The target is a flavodoxin-like domain-containing protein from Brachyspira, possibly just one domain of it.

Target sequence: MVNKKFYPTDYRQCVNQAREEQRTDFLPELNVNVNNLSQYDTIIVAFPNWWGTYPQAVKKFLIDNRDISSKKIALLCTHAGSRLGRSVNDLKALYPNANILEGLAISGSSVRNSENDIRNWLKKIGLL

Starting nanobody, numbered sequentially along the chain: EVQLVESGGGLVQAGGSLRLSCVASGIITDDDLLAWYRQPPGNERDWVATIYDDDIDYADSVKGRFTVSRDNAKNTLYLQMNSLEPEDTATYYCWDYQRIIWGQGTLVTVSS

Here is the predicted structure of the unmutated complex.
Amino acid sequence: MVNKKFYPTDYRQCVNQAREEQRTDFLPELNVNVNNLSQYDTIIVAFPNWWGTYPQAVKKFLIDNRDISSKKIALLCTHAGSRLGRSVNDLKALYPNANILEGLAISGSSVRNSENDIRNWLKKIGLL
Amino acid sequence: EVQLVESGGGLVQAGGSLRLSCVASGIITDDDLLAWYRQPPGNERDWVATIYDDDIDYADSVKGRFTVSRDNAKNTLYLQMNSLEPEDTATYYCWDYQRIIWGQGTLVTVSS
Repeated sequence: MVNKKFYPTDYRQCVNQAREEQRTDFLPELNVNVNNLSQYDTIIVAFPNWWGTYPQAVKKFLIDNRDISSKKIALLCTHAGSRLGRSVNDLKALYPNANILEGLAISGSSVRNSENDIRNWLKKIGLL
Repeated sequence: EVQLVESGGGLVQAGGSLRLSCVASGIITDDDLLAWYRQPPGNERDWVATIYDDDIDYADSVKGRFTVSRDNAKNTLYLQMNSLEPEDTATYYCWDYQRIIWGQGTLVTVSS
């Protein structure tokens, strides 16, 4: 029973926090380091599109790792209807010269049935 | 249960203008995150514009030609479309991020 209560409350809290961060243009400090990005040619940035674009934590990651701008970038999101929203435009505004590959939007209601869509997408962008 | 109803679509010549309306059956406030999307024939729905409070973002393909506004007293979101091009032909939808609802759509056809 304890674990069940934490999961629903934590999710709603994350969704609400993401909106407040977006509304106030707040960039949170990140607790994770991504090591050795230099060894990768392509970066997939995965995120939930709750409020029209990638969350501010993802924006902070992109800003902190500017070397990503020299790589191929593909956006992958989950959504309730919004698809990628303005996320591609926001990434272009952040990195105007980046090579932005075709992204993929997966409906949250279809996530467990998305393996073929993800595989086909990876082939299309040259990673399979 | 809140519903969104778009109207104002129709046939228009290239270079012309149309104003679309999206009327909500419930209260719309400045705190709502609302958007316009469009679905060209045979394609996926594409993002057009988002409005929150006074902050409005537009897709590059419509920036400078389309304007979003909101009238909270009428619970209505507007899309003013100027300098229309044949590529703007689509069914236009409004979207409410908080309520996770679409309108039923209104068809805009731009002839050359």

All structures and binding outcomes here come from computer predictions, and none has been measured.

## Round 1: two glutamates

Q: What does L33E/Q98E do, adding negative charge to the binder's CDR1 and CDR3 loops?

A: It is predicted to diminish binding. Neither the starting design nor this variant settles into a reliable position on the target, so contacts cannot explain the result.

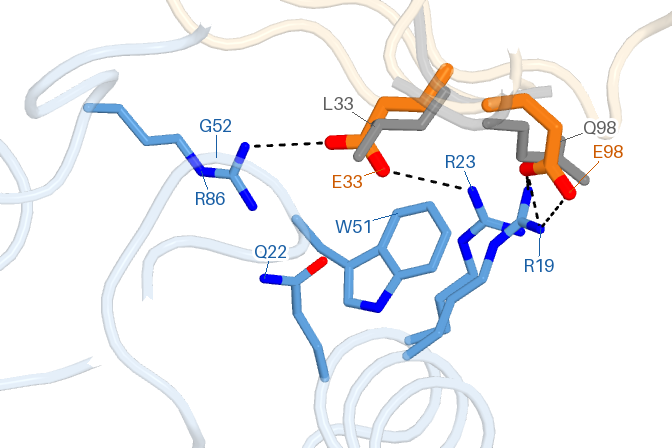
L33E/Q98E near target Arg19, Trp51 and Arg86, with old side chains gray, new ones orange and target residues blue. Only one of the repeated predictions is pictured each time, with dashes for its possible hydrogen bonds; the text counts only contacts that most of the models share.

## Round 2: two tyrosines

Q: How does Y58R/Y97K fare, with positive side chains replacing tyrosines in CDR2 and CDR3?

A: It comes out behind in the prediction. The binder's placement remains uncertain, which leaves the cause open.

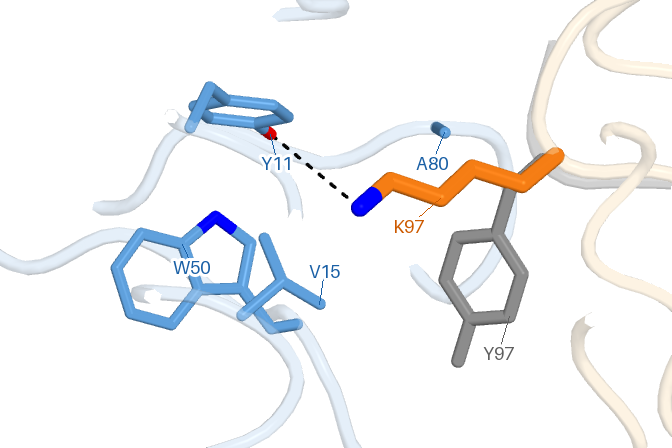
Y97K near target Tyr11, Trp50 and Ala80, with the old binder laid onto the new pose.

## Round 3: two aspartates

Q: What about D31F/D57N, which removes negative charges from CDR1 and CDR2?

A: This variant is predicted to bind worse. Again, no dependable pose shows why.

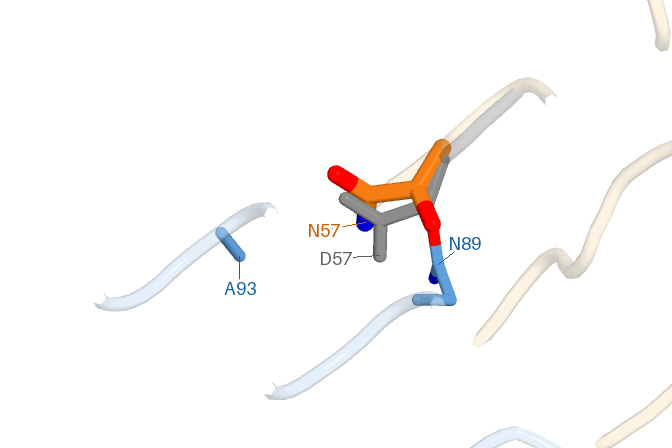
D57N near target Asn89 and Ala93, with the old binder laid onto the new pose.

## Round 4: added bulk

Q: What happens when A59I/Y97W enlarges side chains in CDR2 and CDR3?

A: The modelled interface deteriorates. With the pose unresolved, neither change can be tied to a contact.

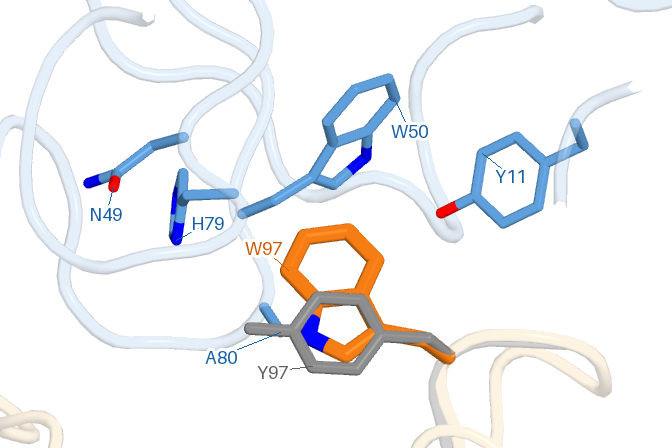
Y97W near target Tyr11, Trp50 and His79, with the old binder laid onto the new pose.

## Round 5: an acid and a ring

Q: What comes of D31E/Q98F, a longer acid in CDR1 and an aromatic ring in CDR3?

A: The pair is predicted to diminish binding, for reasons the uncertain structure does not reveal. The starting sequence remains the working design.

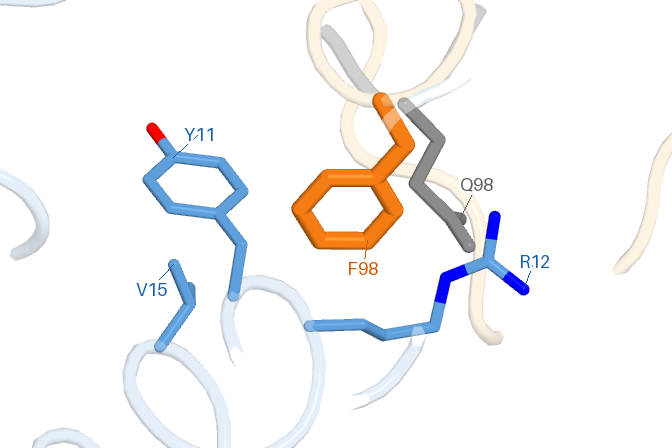
Q98F near target Tyr11, Arg12 and Val15, with the old binder laid onto the new pose.

## Round 6: close relatives

Q: What do the conservative swaps D32E/I100L do in CDR1 and CDR3?

A: Predicted binding stays about level. A pose does emerge, with binder Leu100 resting against target Ala80 and binder Glu32 making no consistent contact, but the changes are not kept.

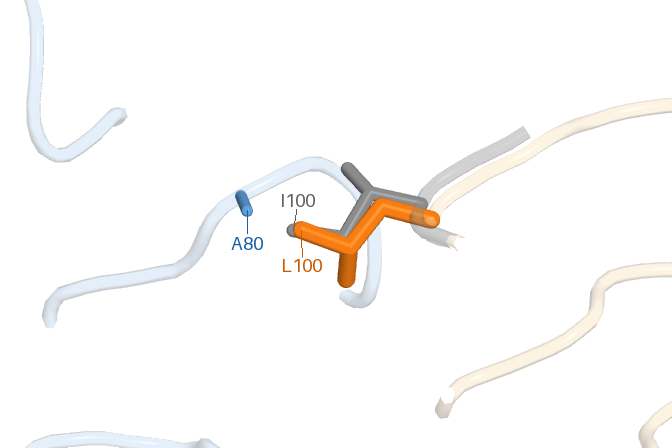
I100L beside target Ala80.

## Round 7: smaller polar residues

Q: How does Y52S/Y97D fare, shrinking tyrosines in CDR2 and CDR3?

A: The prediction hardly moves. No trustworthy pose appears, and the working design stays as it is.

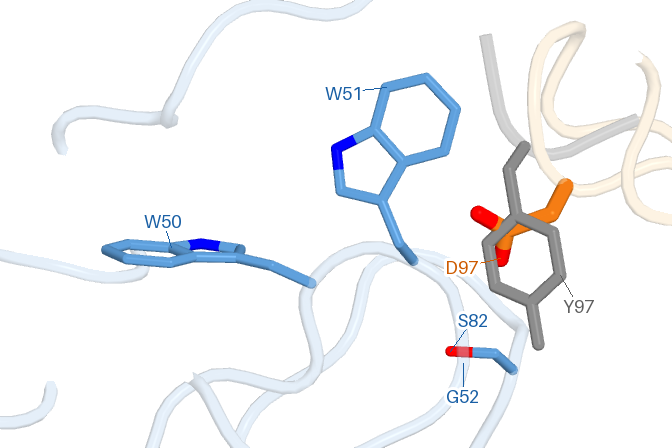
Y97D near target Trp50, Trp51, Gly52 and Ser82.

## Round 8: rearranged charges

Q: What does D55K/Q98E do, reversing a charge in CDR2 and adding an acid to CDR3?

A: It is predicted to boost binding and becomes the working design. The binder now has a defined pose, with Glu98 grazing target Arg19 and Trp51, while its Lys55 finds no lasting partner. An acid plausibly suits the neighbourhood of an arginine. However, Q98E was also in round 1's weaker pair, and neither change is tested alone.

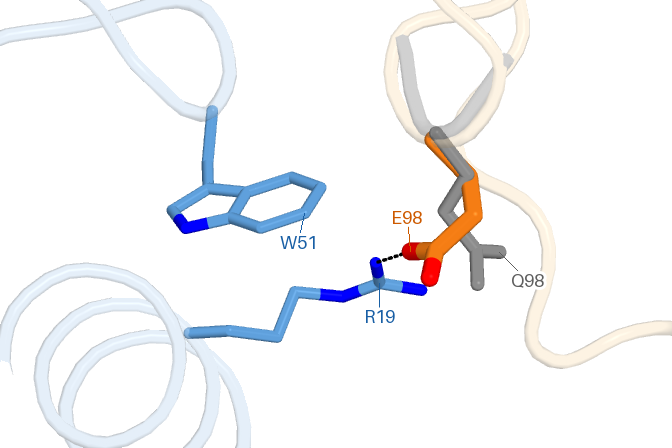
Q98E beside target Arg19 and Trp51.

## Round 9: arginine and methionine

Q: What happens with Y52R/Y97M in CDR2 and CDR3?

A: The modelled interface improves greatly, and both changes carry forward. Binder Tyr52 lay against target Arg23, whereas Arg52 only brushes target Gln22. Binder Met97 keeps the tyrosine's packing against target Trp51 and Gly52 but leaves Ser82.

Elsewhere, binder Trp95 switches from packing against that serine to hydrogen bonding with it, and binder Asp31 gains a salt bridge to target Arg19. The flexible methionine may let neighbouring residues settle more comfortably, though the credit belongs to the pair.

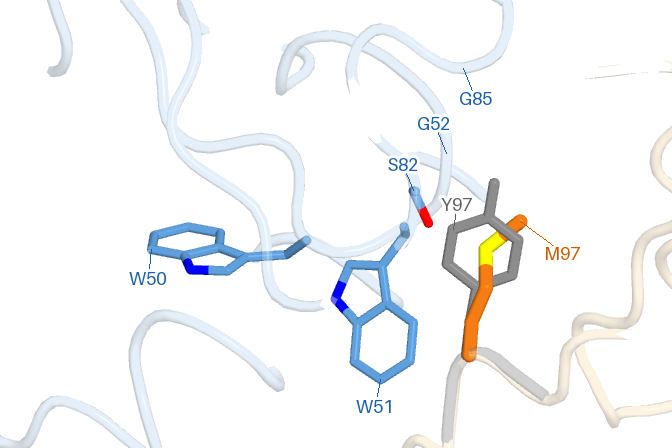
Y97M near target Trp51, Gly52 and Ser82.

## Round 10: two rings in CDR2

Q: How does R52Y/D57H fare, restoring one tyrosine and introducing a histidine?

A: It comes out far behind in the prediction and is dropped. Binder Asp57 had packed and formed a salt bridge with target Arg86, and binder Arg52 had lightly touched target Gln22. Now the whole pose becomes unreliable, and the loss cannot be assigned to either change.

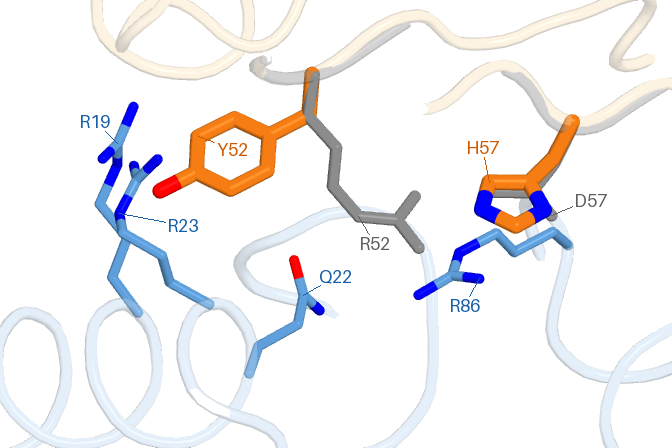
R52Y/D57H laid onto the earlier design's pose, near target Arg19, Gln22, Arg23 and Arg86.

## Round 11: tryptophan at 57

Q: What does D57W do on its own in CDR2?

A: The variant is predicted to bind better and becomes the working design. Binder Trp57 gives up the aspartate's salt bridge to target Arg86 but still packs against that residue. A broad indole ring can lie along an arginine's chain and flat charged tip, which may be worth more than an exposed ion pair. Histidine's smaller ring might offer less, although round 10 did not test it alone.

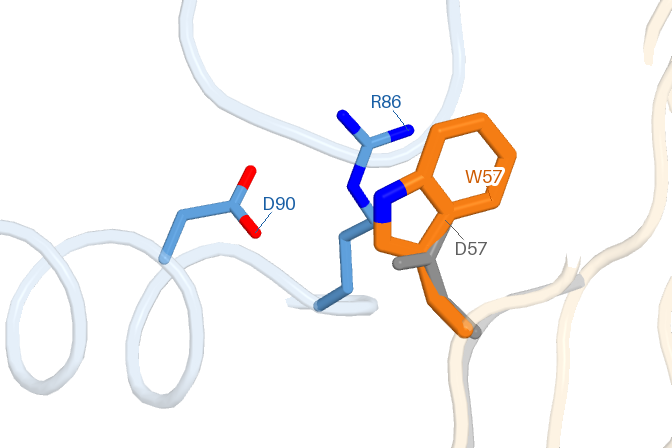
D57W near target Arg86 and Asp90.

## Round 12: phenylalanine and aspartate

Q: What comes of L33F/R52D, a ring in CDR1 and a charge reversal in CDR2?

A: The modelled interface deteriorates sharply, so neither is kept. In the working design, binder Arg52 now lies against target Arg23, close to the like charge of target Arg19. Asp52 forms a salt bridge with Arg23 instead. Binder Phe33 retains the leucine's contact with target Trp51 but loses Arg19.

Binder Asp31 gains a backbone hydrogen bond to target Arg23 but loses its salt bridge to Arg19, and binder Asp60 loses its hydrogen bond to target Asn89. These scattered losses suggest a shift in fit that outweighs the new ion pair.

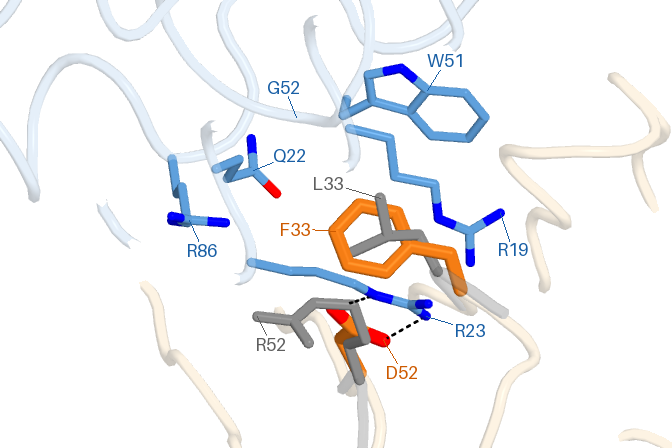
L33F/R52D near target Arg19, Arg23 and Trp51.

## Round 13: serine and glutamine

Q: What happens when D31S/L33Q puts two neutral polar residues in CDR1?

A: Predicted binding is essentially unchanged, and the working design stands. Binder Ser31 keeps the backbone hydrogen bond to target Arg19, but loses the salt bridge and the packing against Arg23. Binder Gln33 trades packing against target Arg19 and Trp51 for hydrogen bonds to Gln22 and the Trp51 backbone.

Binder Arg52 also hydrogen bonds to target Gln22, and now sits near Arg86 instead of Arg19. The gains and losses appear to balance.

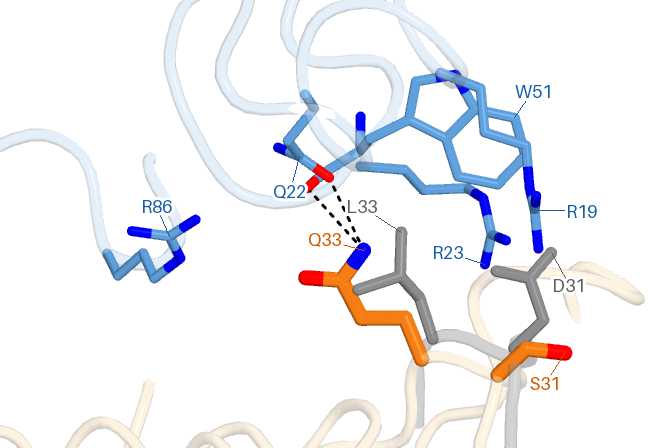
D31S/L33Q near target Arg19, Gln22, Arg23 and Trp51.

## Round 14: glutamine alone

Q: What does L33Q do with binder Asp31 left in place?

A: It draws level in the prediction and is not adopted. Binder Gln33 again replaces the leucine's packing with hydrogen bonds to target Gln22 and the Trp51 backbone. Binder Asp31 loses its backbone hydrogen bond to target Arg19, and binder Arg52 no longer sits close to that charge.

This position seems to accept either nonpolar packing or well-placed hydrogen bonds. Alongside round 13, the result also suggests that Asp31's charge is dispensable when glutamine occupies 33.

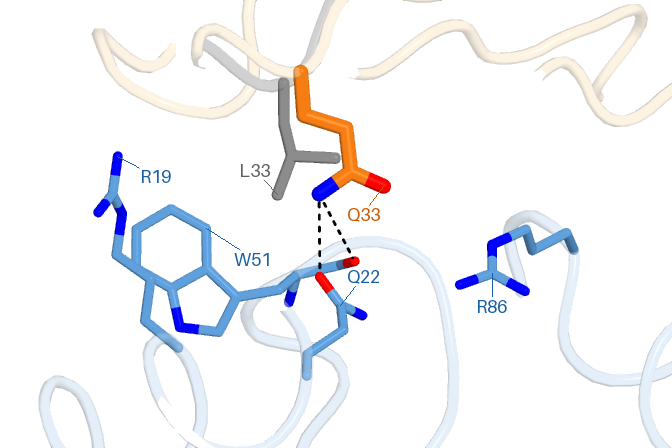
L33Q near target Arg19, Gln22 and Trp51.

## Round 15: proline and glutamine

Q: How does R52P/Y58Q fare in CDR2?

A: It is predicted to diminish binding and is set aside. Binder Pro52 loses the arginine's contact with target Arg23, while binder Gln58 preserves the backbone hydrogen bond to target Asn89. Binder Asp31 and Glu98 both lose their salt bridges to target Arg19. Proline's rigidity may disturb the loops, but the missing tyrosine could also contribute.

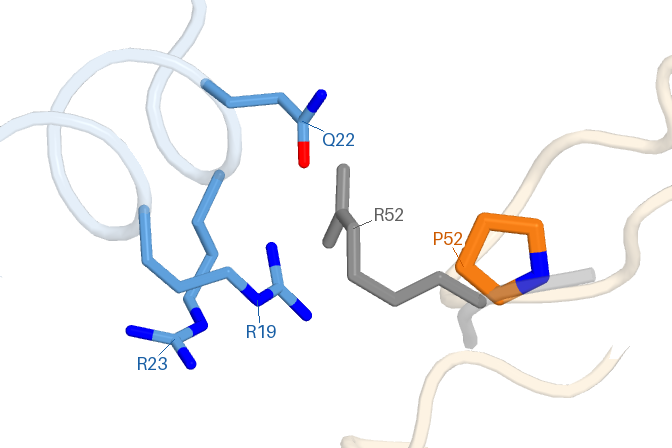
R52P near target Arg19, Gln22 and Arg23.

## Round 16: threonine and arginine

Q: What does L33T/Y58R do in CDR1 and CDR2?

A: The variant is predicted to bind worse and is not kept. Binder Thr33 makes no consistent contact, perhaps being too short for either leucine's packing or glutamine's hydrogen bonds. Binder Arg58 retains the backbone hydrogen bond to target Asn89, and binder Arg52 leaves target Arg19 and hydrogen bonds to Gln22. The lost packing is a plausible cause, though L33T is not tested alone.

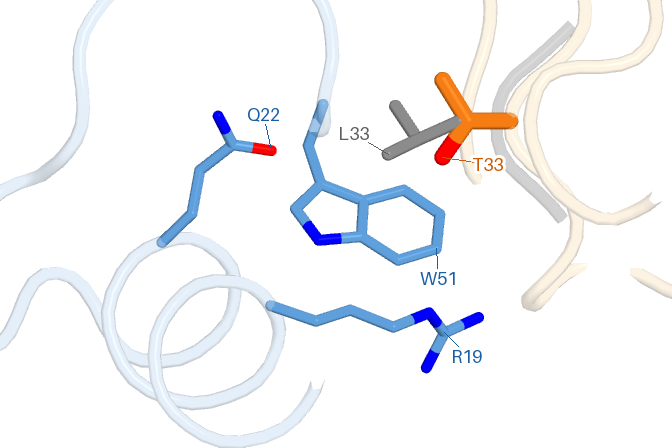
L33T near target Arg19, Gln22 and Trp51.

## What the target wants

The best design comes from round 11 and carries Y52R/D55K/D57W/Y97M/Q98E. It is predicted to bind far better than the start, with moderate confidence in the modelled interface.

Its sequence: EVQLVESGGGLVQAGGSLRLSCVASGIITDDDLLAWYRQPPGNERDWVATIRDDKIWYADSVKGRFTVSRDNAKNTLYLQMNSLEPEDTATYYCWDMERIIWGQGTLVTVSS

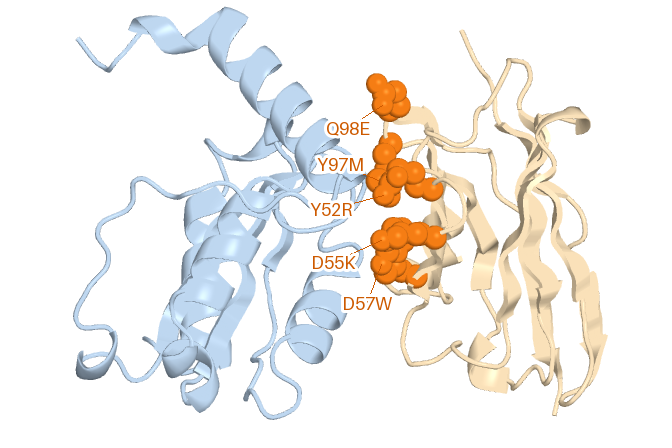
The final complex, with the target pale blue, the binder pale orange and side chains that differ from the start as orange spheres.

The predictions favor a binder that combines packing with selected charge pairs. Around the target's helical Arg19 and loop residue Trp51, that means leucine or glutamine at binder position 33, methionine at 97 and glutamate at 98. Binder Glu98 and Asp31 both pair with Arg19, though Asp31 appears replaceable. Binder Arg52 lies against target Arg23 despite their matching charges.

At target Arg86, the predictions prefer tryptophan to aspartate at binder position 57, the only gain traced to a single change. Binder Trp47 packs alongside it, while binder Asp60 and the backbone of Tyr58 hydrogen bond to target Asn89.

The target loop from Ala80 to Ser82 meets large aromatic or nonpolar side chains: binder Tyr37, Trp95, Ile100 and Trp102. Framework acids complete the interface, with binder Glu44 pairing with target Arg83 and Asp60 with Lys92. These supporting residues are largely untested.

The predictions disfavor the paired changes that replace binder Arg52 with tyrosine, aspartate or proline, replace Tyr58, or put glutamate, phenylalanine or threonine at 33. They also caution against choosing acids simply because the target is rich in arginine, since a new salt bridge can accompany a poorer overall fit.